The binder covers a hydrophobic, largely aromatic pocket on a peptidyl-prolyl cis-trans isomerase, along with the surrounding loops and their charged and polar side chains. It is a 117-residue nanobody whose CDR3 loop reaches into the pocket while CDR1, CDR2 and part of the framework meet the rim.

Target sequence: MSKTKMPSVQGTKGSKPTLTFPGTEAPEGLHVQLLDAGTGPEVKAGDTISTHYLGQSWDGAVFDNSYDRGRPLSFRVGVGEVIRGWDDGLVGQRVGSRVLLSIPAELGYGDHGVPQAGIKGGATLVFVTEILGIA

Starting nanobody: EVQLVESGGGLVQPGRSLTLSCAASGSPFSFHIMGWYRQAPGKQRELVAAILNGNIYYADSVKGRFTISRDNAKNSIYLQMNSLRPEDTALYYCARRESPMTLKFYWGQGTQVTVSS

Every structure and binding outcome here is a computational prediction, and none comes from an assay. Numbering runs sequentially along each chain, without an antibody scheme. Each candidate is compared with the baseline, the best design so far, and all replacements are in the binder.

## Candidate 1

Q: In CDR3, R97 rests against target V114, while P100 contacts target F63, D64 and A117 and hydrogen-bonds through its backbone to Y109. What follows from R to E at position 97 and P to S at position 100?

A: Predicted binding is weaker. No reliable pose emerges, so reversed charge and the loss of proline's rigid ring are only possible explanations.

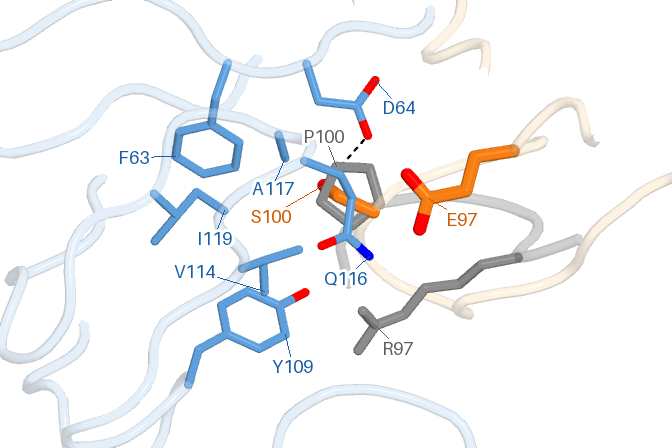
R to E at 97 and P to S at 100 near target F63, Y109 and V114, with old side chains gray, new ones orange and target residues blue. These views use one predicted model apiece and draw its polar contacts as dashes; some don't hold up in repeat predictions, and the text doesn't count them.

## Candidate 2

Q: N53 in CDR2 grazes target D64 and R69. L103 in CDR3 lies against target E81, V82 and I83, sharing a backbone hydrogen bond with E81. How do N to D at position 53 and L to Y at position 103 fare?

A: The pair is predicted to impair binding. The pose is uncertain, though aspartate may repel target D64, or tyrosine may be too bulky.

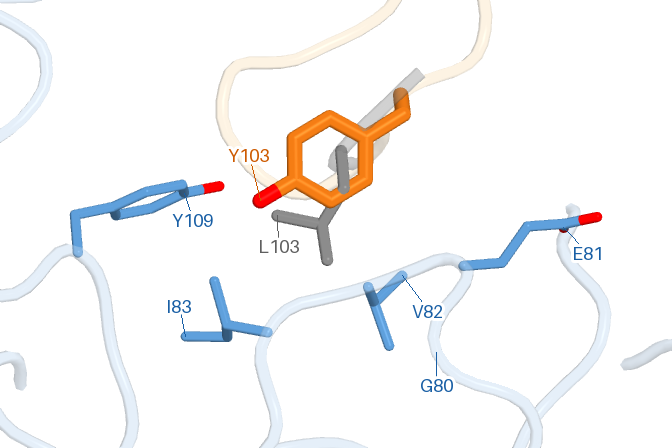
L to Y at 103 beside target E81, V82 and I83.

## Candidate 3

Q: L52 in CDR2 touches target D64. M101 in CDR3 sits among target Y53, W86 and F127, with backbone hydrogen bonds to I83 and Y109. What do L to F at position 52 and M to I at position 101 do?

A: Predicted binding is much stronger, and both replacements enter the baseline. I101 keeps methionine's contacts and adds target L73 and V82, while F52 adds target A117, although three contacts elsewhere lapse. Branched isoleucine probably fills the pocket more snugly and phenylalanine covers more rim, but their contributions cannot be separated.

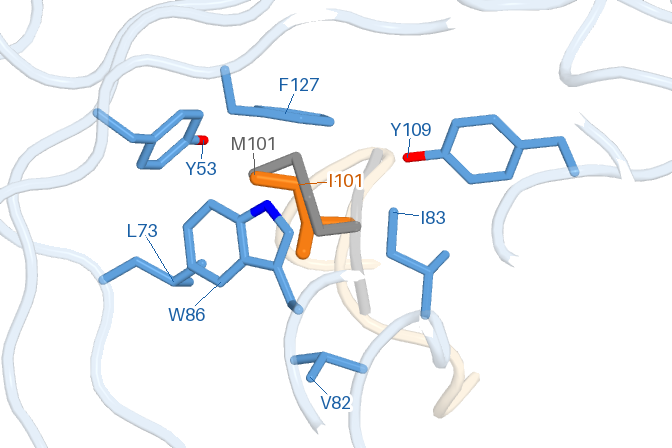
M to I at 101 among target Y53, L73, V82, W86 and F127.

## Candidate 4

Q: F52 now lies against target D64 and A117, and S99 in CDR3 skims target Y53, D64 and L73. What about F to T at position 52 with S to E at position 99?

A: Together they are predicted to impair binding greatly. E99 forms a salt bridge with target R69, but T52 only brushes target Q116, and I101 loses target Y53. The lost packing probably outweighs the new charge pair.

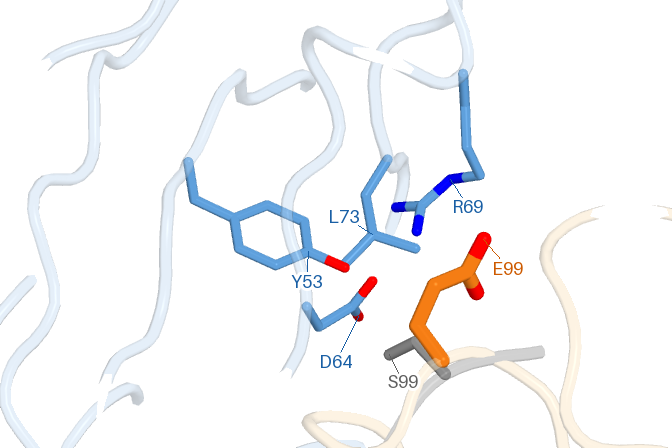
S to E at 99 near target R69 and L73.

## Candidate 5

Q: F52 and P100 both touch target D64 and A117, and P100 also meets F63 and Y109. What happens with F to H at position 52 and P to L at position 100?

A: Predicted binding weakens. H52 and the L100 backbone hydrogen-bond to target D64, but I101 loses its bond to target Y109. Proline may hold the loop in a shape that suits the pocket.

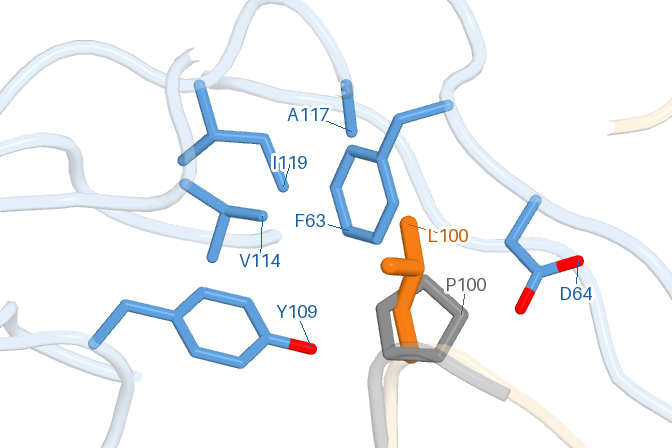
P to L at 100 beside target F63, D64 and Y109.

## Candidate 6

Q: S99 makes only glancing contacts, whereas L103 lines target E81, V82 and I83. How do S to R at position 99 and L to F at position 103 compare?

A: They are predicted to impair binding. R99 pairs with target D64 but approaches positively charged R69, and F103 trades packing against target E81 for Y109. Binder F31, F52 and I101 each lose a contact, suggesting that the larger side chains displace them.

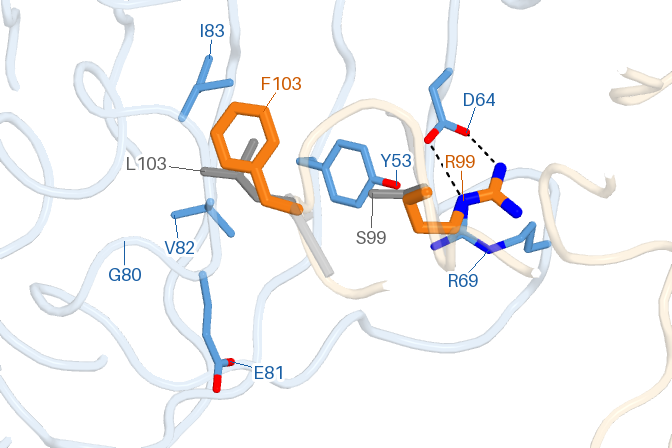
S to R at 99 and L to F at 103 near target D64, R69 and V82.

## Candidate 7

Q: Y57 in CDR2 leans on target P115, and S99 lightly touches target Y53, D64 and L73. What comes of Y to M at position 57 and S to W at position 99?

A: Weaker binding is predicted. M57 adds target Q116 and W99 settles against target R69 and L73, but binder E98 and T102 lose L73, and I101 loses target Y53. Tryptophan may crowd the pocket entrance.

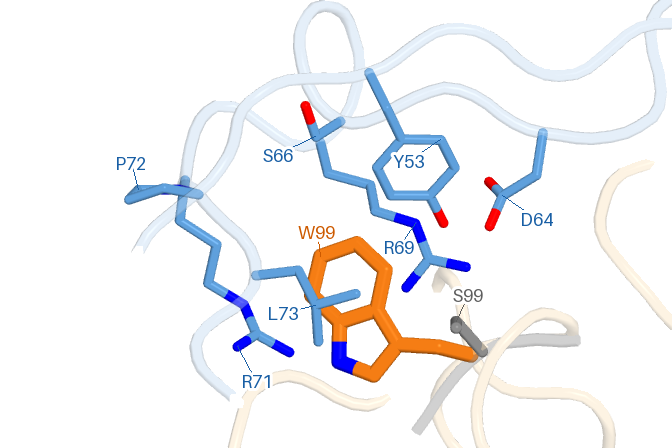
S to W at 99 near target Y53, R69 and L73.

## Candidate 8

Q: H32 in CDR1 grazes target R71, and T102 in CDR3 contacts target L73. What do H to Y at position 32 and T to S at position 102 change?

A: Predicted binding is about the same, so the baseline stays. Y32 still just reaches R71, while S102 gives up L73 and brushes target E81 and V82. Threonine's packing appears to contribute little.

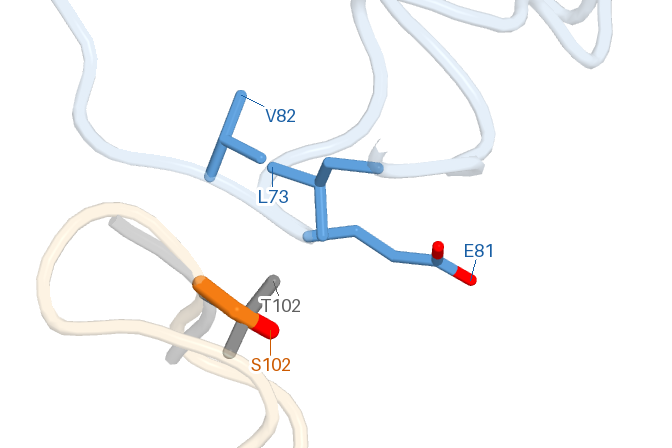
T to S at 102 near target L73, E81 and V82.

## Candidate 9

Q: F31 in CDR1 rests on target R69, and F52 on target D64 and A117. What follows from F to Q at position 31 and F to K at position 52?

A: Predicted binding is far weaker. Q31 keeps R69 and K52 forms a salt bridge with D64, but its A117 contact goes, and I33 loses target Q116. Exposed polar interactions probably compensate poorly for two aromatic rings.

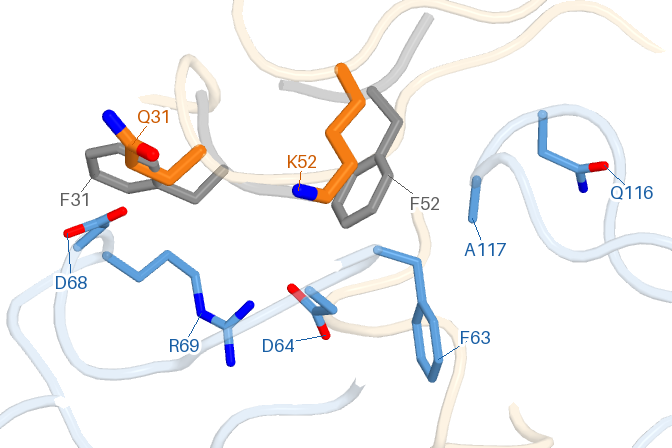
F to Q at 31 and F to K at 52 near target D64, R69 and A117.

## Candidate 10

Q: Y57 meets target P115, and E98 in CDR3 meets target L73. What about Y to F at position 57 with E to D at position 98?

A: Predicted binding is essentially unchanged, and neither is kept. F57 retains P115, while D98 has no lasting contact. The tyrosine hydroxyl and glutamate's reach both seem dispensable.

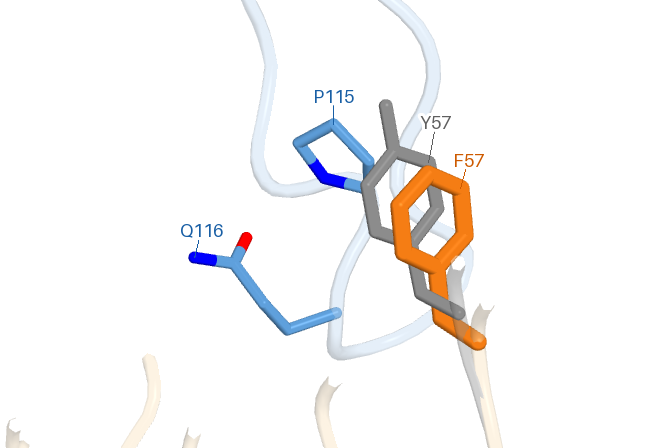
Y to F at 57 beside target P115 and Q116.

## Candidate 11

Q: E98 touches target L73, and I101 nestles among target Y53, L73, V82, W86 and F127. How do E to S at position 98 and I to S at position 101 fare?

A: The pair is predicted to impair binding severely. S98 only skims L73. S101 keeps the backbone hydrogen bonds but packs against W86 alone. Since candidate 10 tolerates losing the contact at 98, an underfilled hydrophobic pocket is the likelier cause.

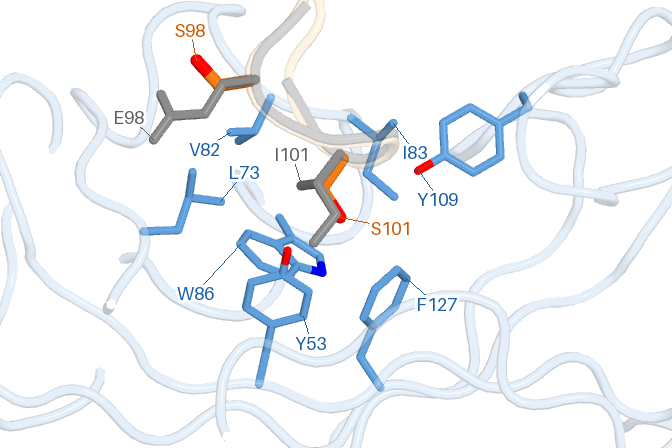
E to S at 98 and I to S at 101 near target L73, W86 and F127.

## Candidate 12

Q: I33 in CDR1 contacts target Q116, and F52 covers target D64 and A117. What happens with I to R at position 33 and F to N at position 52?

A: Much weaker binding is predicted. There is no dependable pose to explain it, but both replacements put polar groups where nonpolar ones meet the rim.

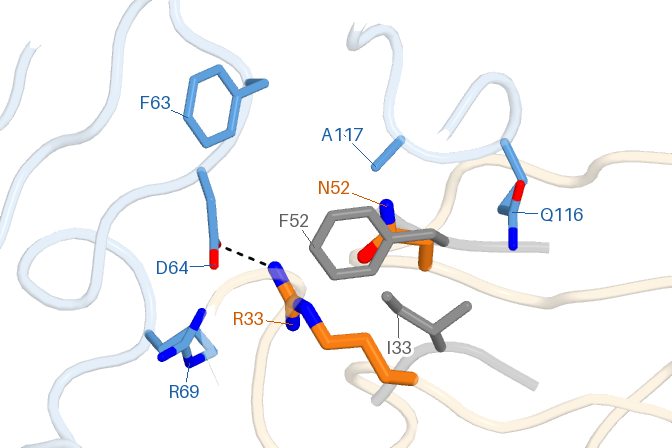
I to R at 33 and F to N at 52 near target D64, Q116 and A117.

## Candidate 13

Q: H32 just reaches target R71, and F105 in CDR3 has no persistent target contact. What do H to E at position 32 and F to T at position 105 do?

A: They are predicted to improve binding and join the baseline. Neither new residue touches the target consistently, although framework L47 regains target Q116. The contacts leave the gain largely unexplained; glutamate might attract R71 from a distance.

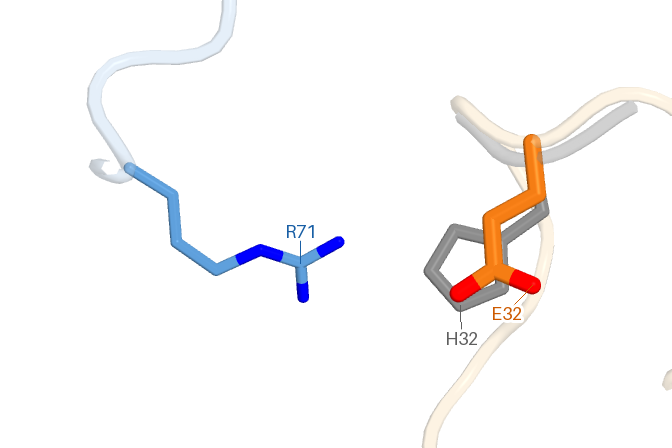
H to E at 32 near target R71.

## Candidate 14

Q: Binder N53 brushes target D64, and Y57 lies on target P115. What comes of N to Y at position 53 and Y to E at position 57?

A: Predicted binding is weaker. The new tyrosine only grazes target D64, N65 and R69. E57 keeps P115, but target Q116 loses its hydrogen bond with framework Y37 and its contact with L47. Glutamate may support this target loop less well than a ring does.

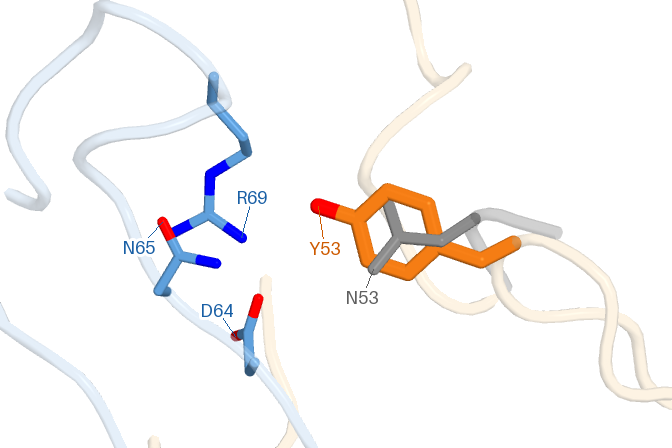
N to Y at 53 near target D64, N65 and R69.

## Candidate 15

Q: E98 contacts target L73, and I101 fills the pocket, including its V82 wall. How do E to N at position 98 and I to L at position 101 compare?

A: This combination is predicted to impair binding. N98 loses L73, L101 trades packing against V82 for target I83, and the bond from Y37 to target Q116 disappears. Leucine's different branching may shift how the nanobody sits.

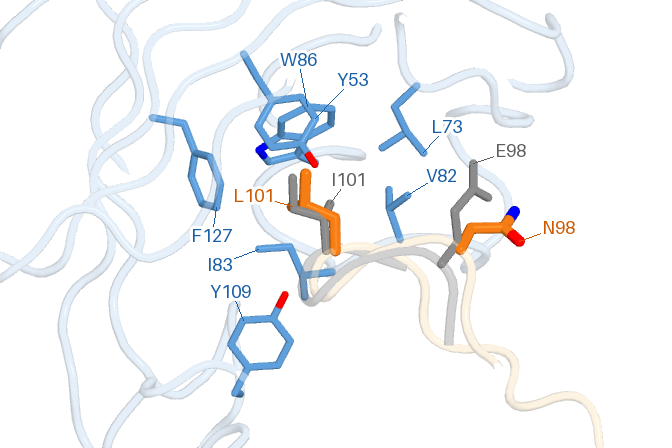
E to N at 98 and I to L at 101 near target L73, V82 and I83.

## Candidate 16

Q: I33 rests against target Q116, and I101 against target Y53, L73, V82, W86 and F127. What about I to Y at position 33 with I to L at position 101?

A: Predicted binding is much weaker. L101 retains those contacts, Y33 hydrogen-bonds to Q116 and E32 pairs with target R71, but Y37 again loses its bond to Q116. The larger drop than in candidate 15 suggests that tyrosine fits poorly at 33.

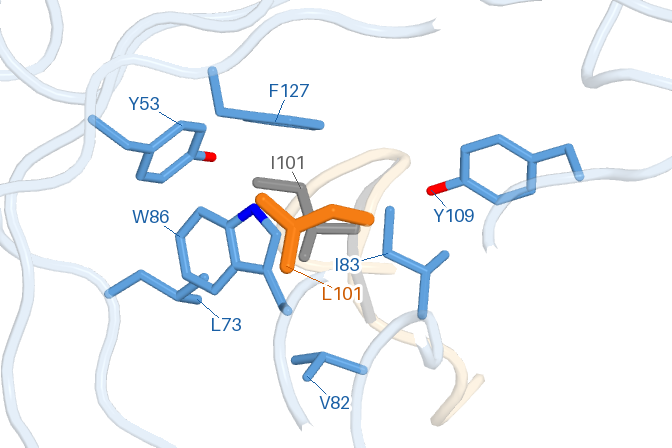
I to L at 101 among target Y53, W86 and F127.

## Candidate 17

Q: Neither S27 nor F29 in CDR1 stays in contact with the target. What follows from S to R at position 27 and F to V at position 29?

A: Predicted binding is stronger, and both are kept. V29 makes no lasting contact, and R27 sits near the like charge of target R71. However, E32 forms a salt bridge with R71, I33 gains target A117 and P100 gains target I119. The benefit is probably indirect, through a repositioned CDR1.

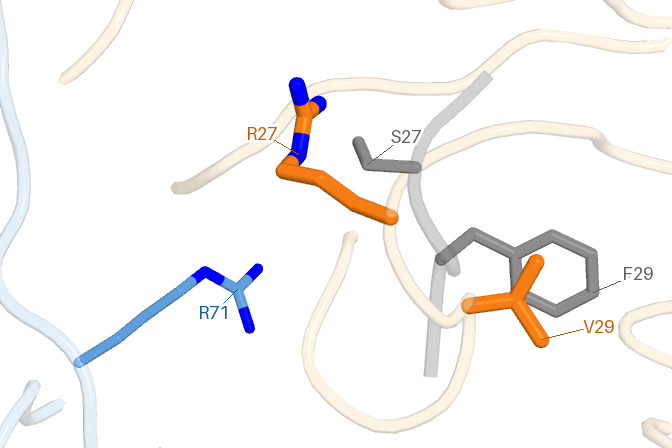
S to R at 27 and F to V at 29, with target R71.

## What the target wants

The best design overall is candidate 17, which also carries the replacements from candidates 3 and 13. Its modelled interface is confident, and its predicted binding is far stronger than the starting nanobody's.

Final nanobody: EVQLVESGGGLVQPGRSLTLSCAASGRPVSFEIMGWYRQAPGKQRELVAAIFNGNIYYADSVKGRFTISRDNAKNSIYLQMNSLRPEDTALYYCARRESPITLKTYWGQGTQVTVSS

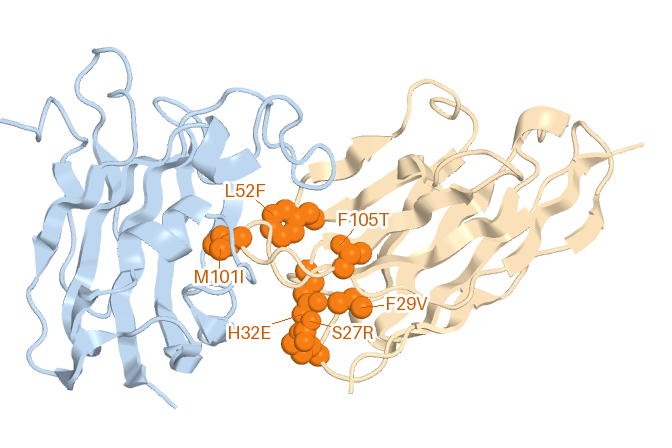
The final complex, with the target pale blue, the binder pale orange and side chains that differ from the start as orange spheres.

The predictions favor a CDR3 with isoleucine at 101 filling the aromatic pocket, proline at 100 and leucine at 103, anchored by backbone hydrogen bonds to target E81, I83 and Y109. On the rim, they favor phenylalanine at 31 and 52, an aromatic ring at 57, and compact, nonpolar I33 beside target Q116, which also hydrogen-bonds to binder Y37. Glutamate at 32 can complement target R71, and positions outside the interface appear to matter too.

They disfavor a small polar residue or even leucine at 101, polar replacements at 33 or 52, and bulky or charged residues at 99. Because every replacement comes paired with another, these preferences are inferences, but new salt bridges and hydrogen bonds repeatedly fail to make up for lost nonpolar packing.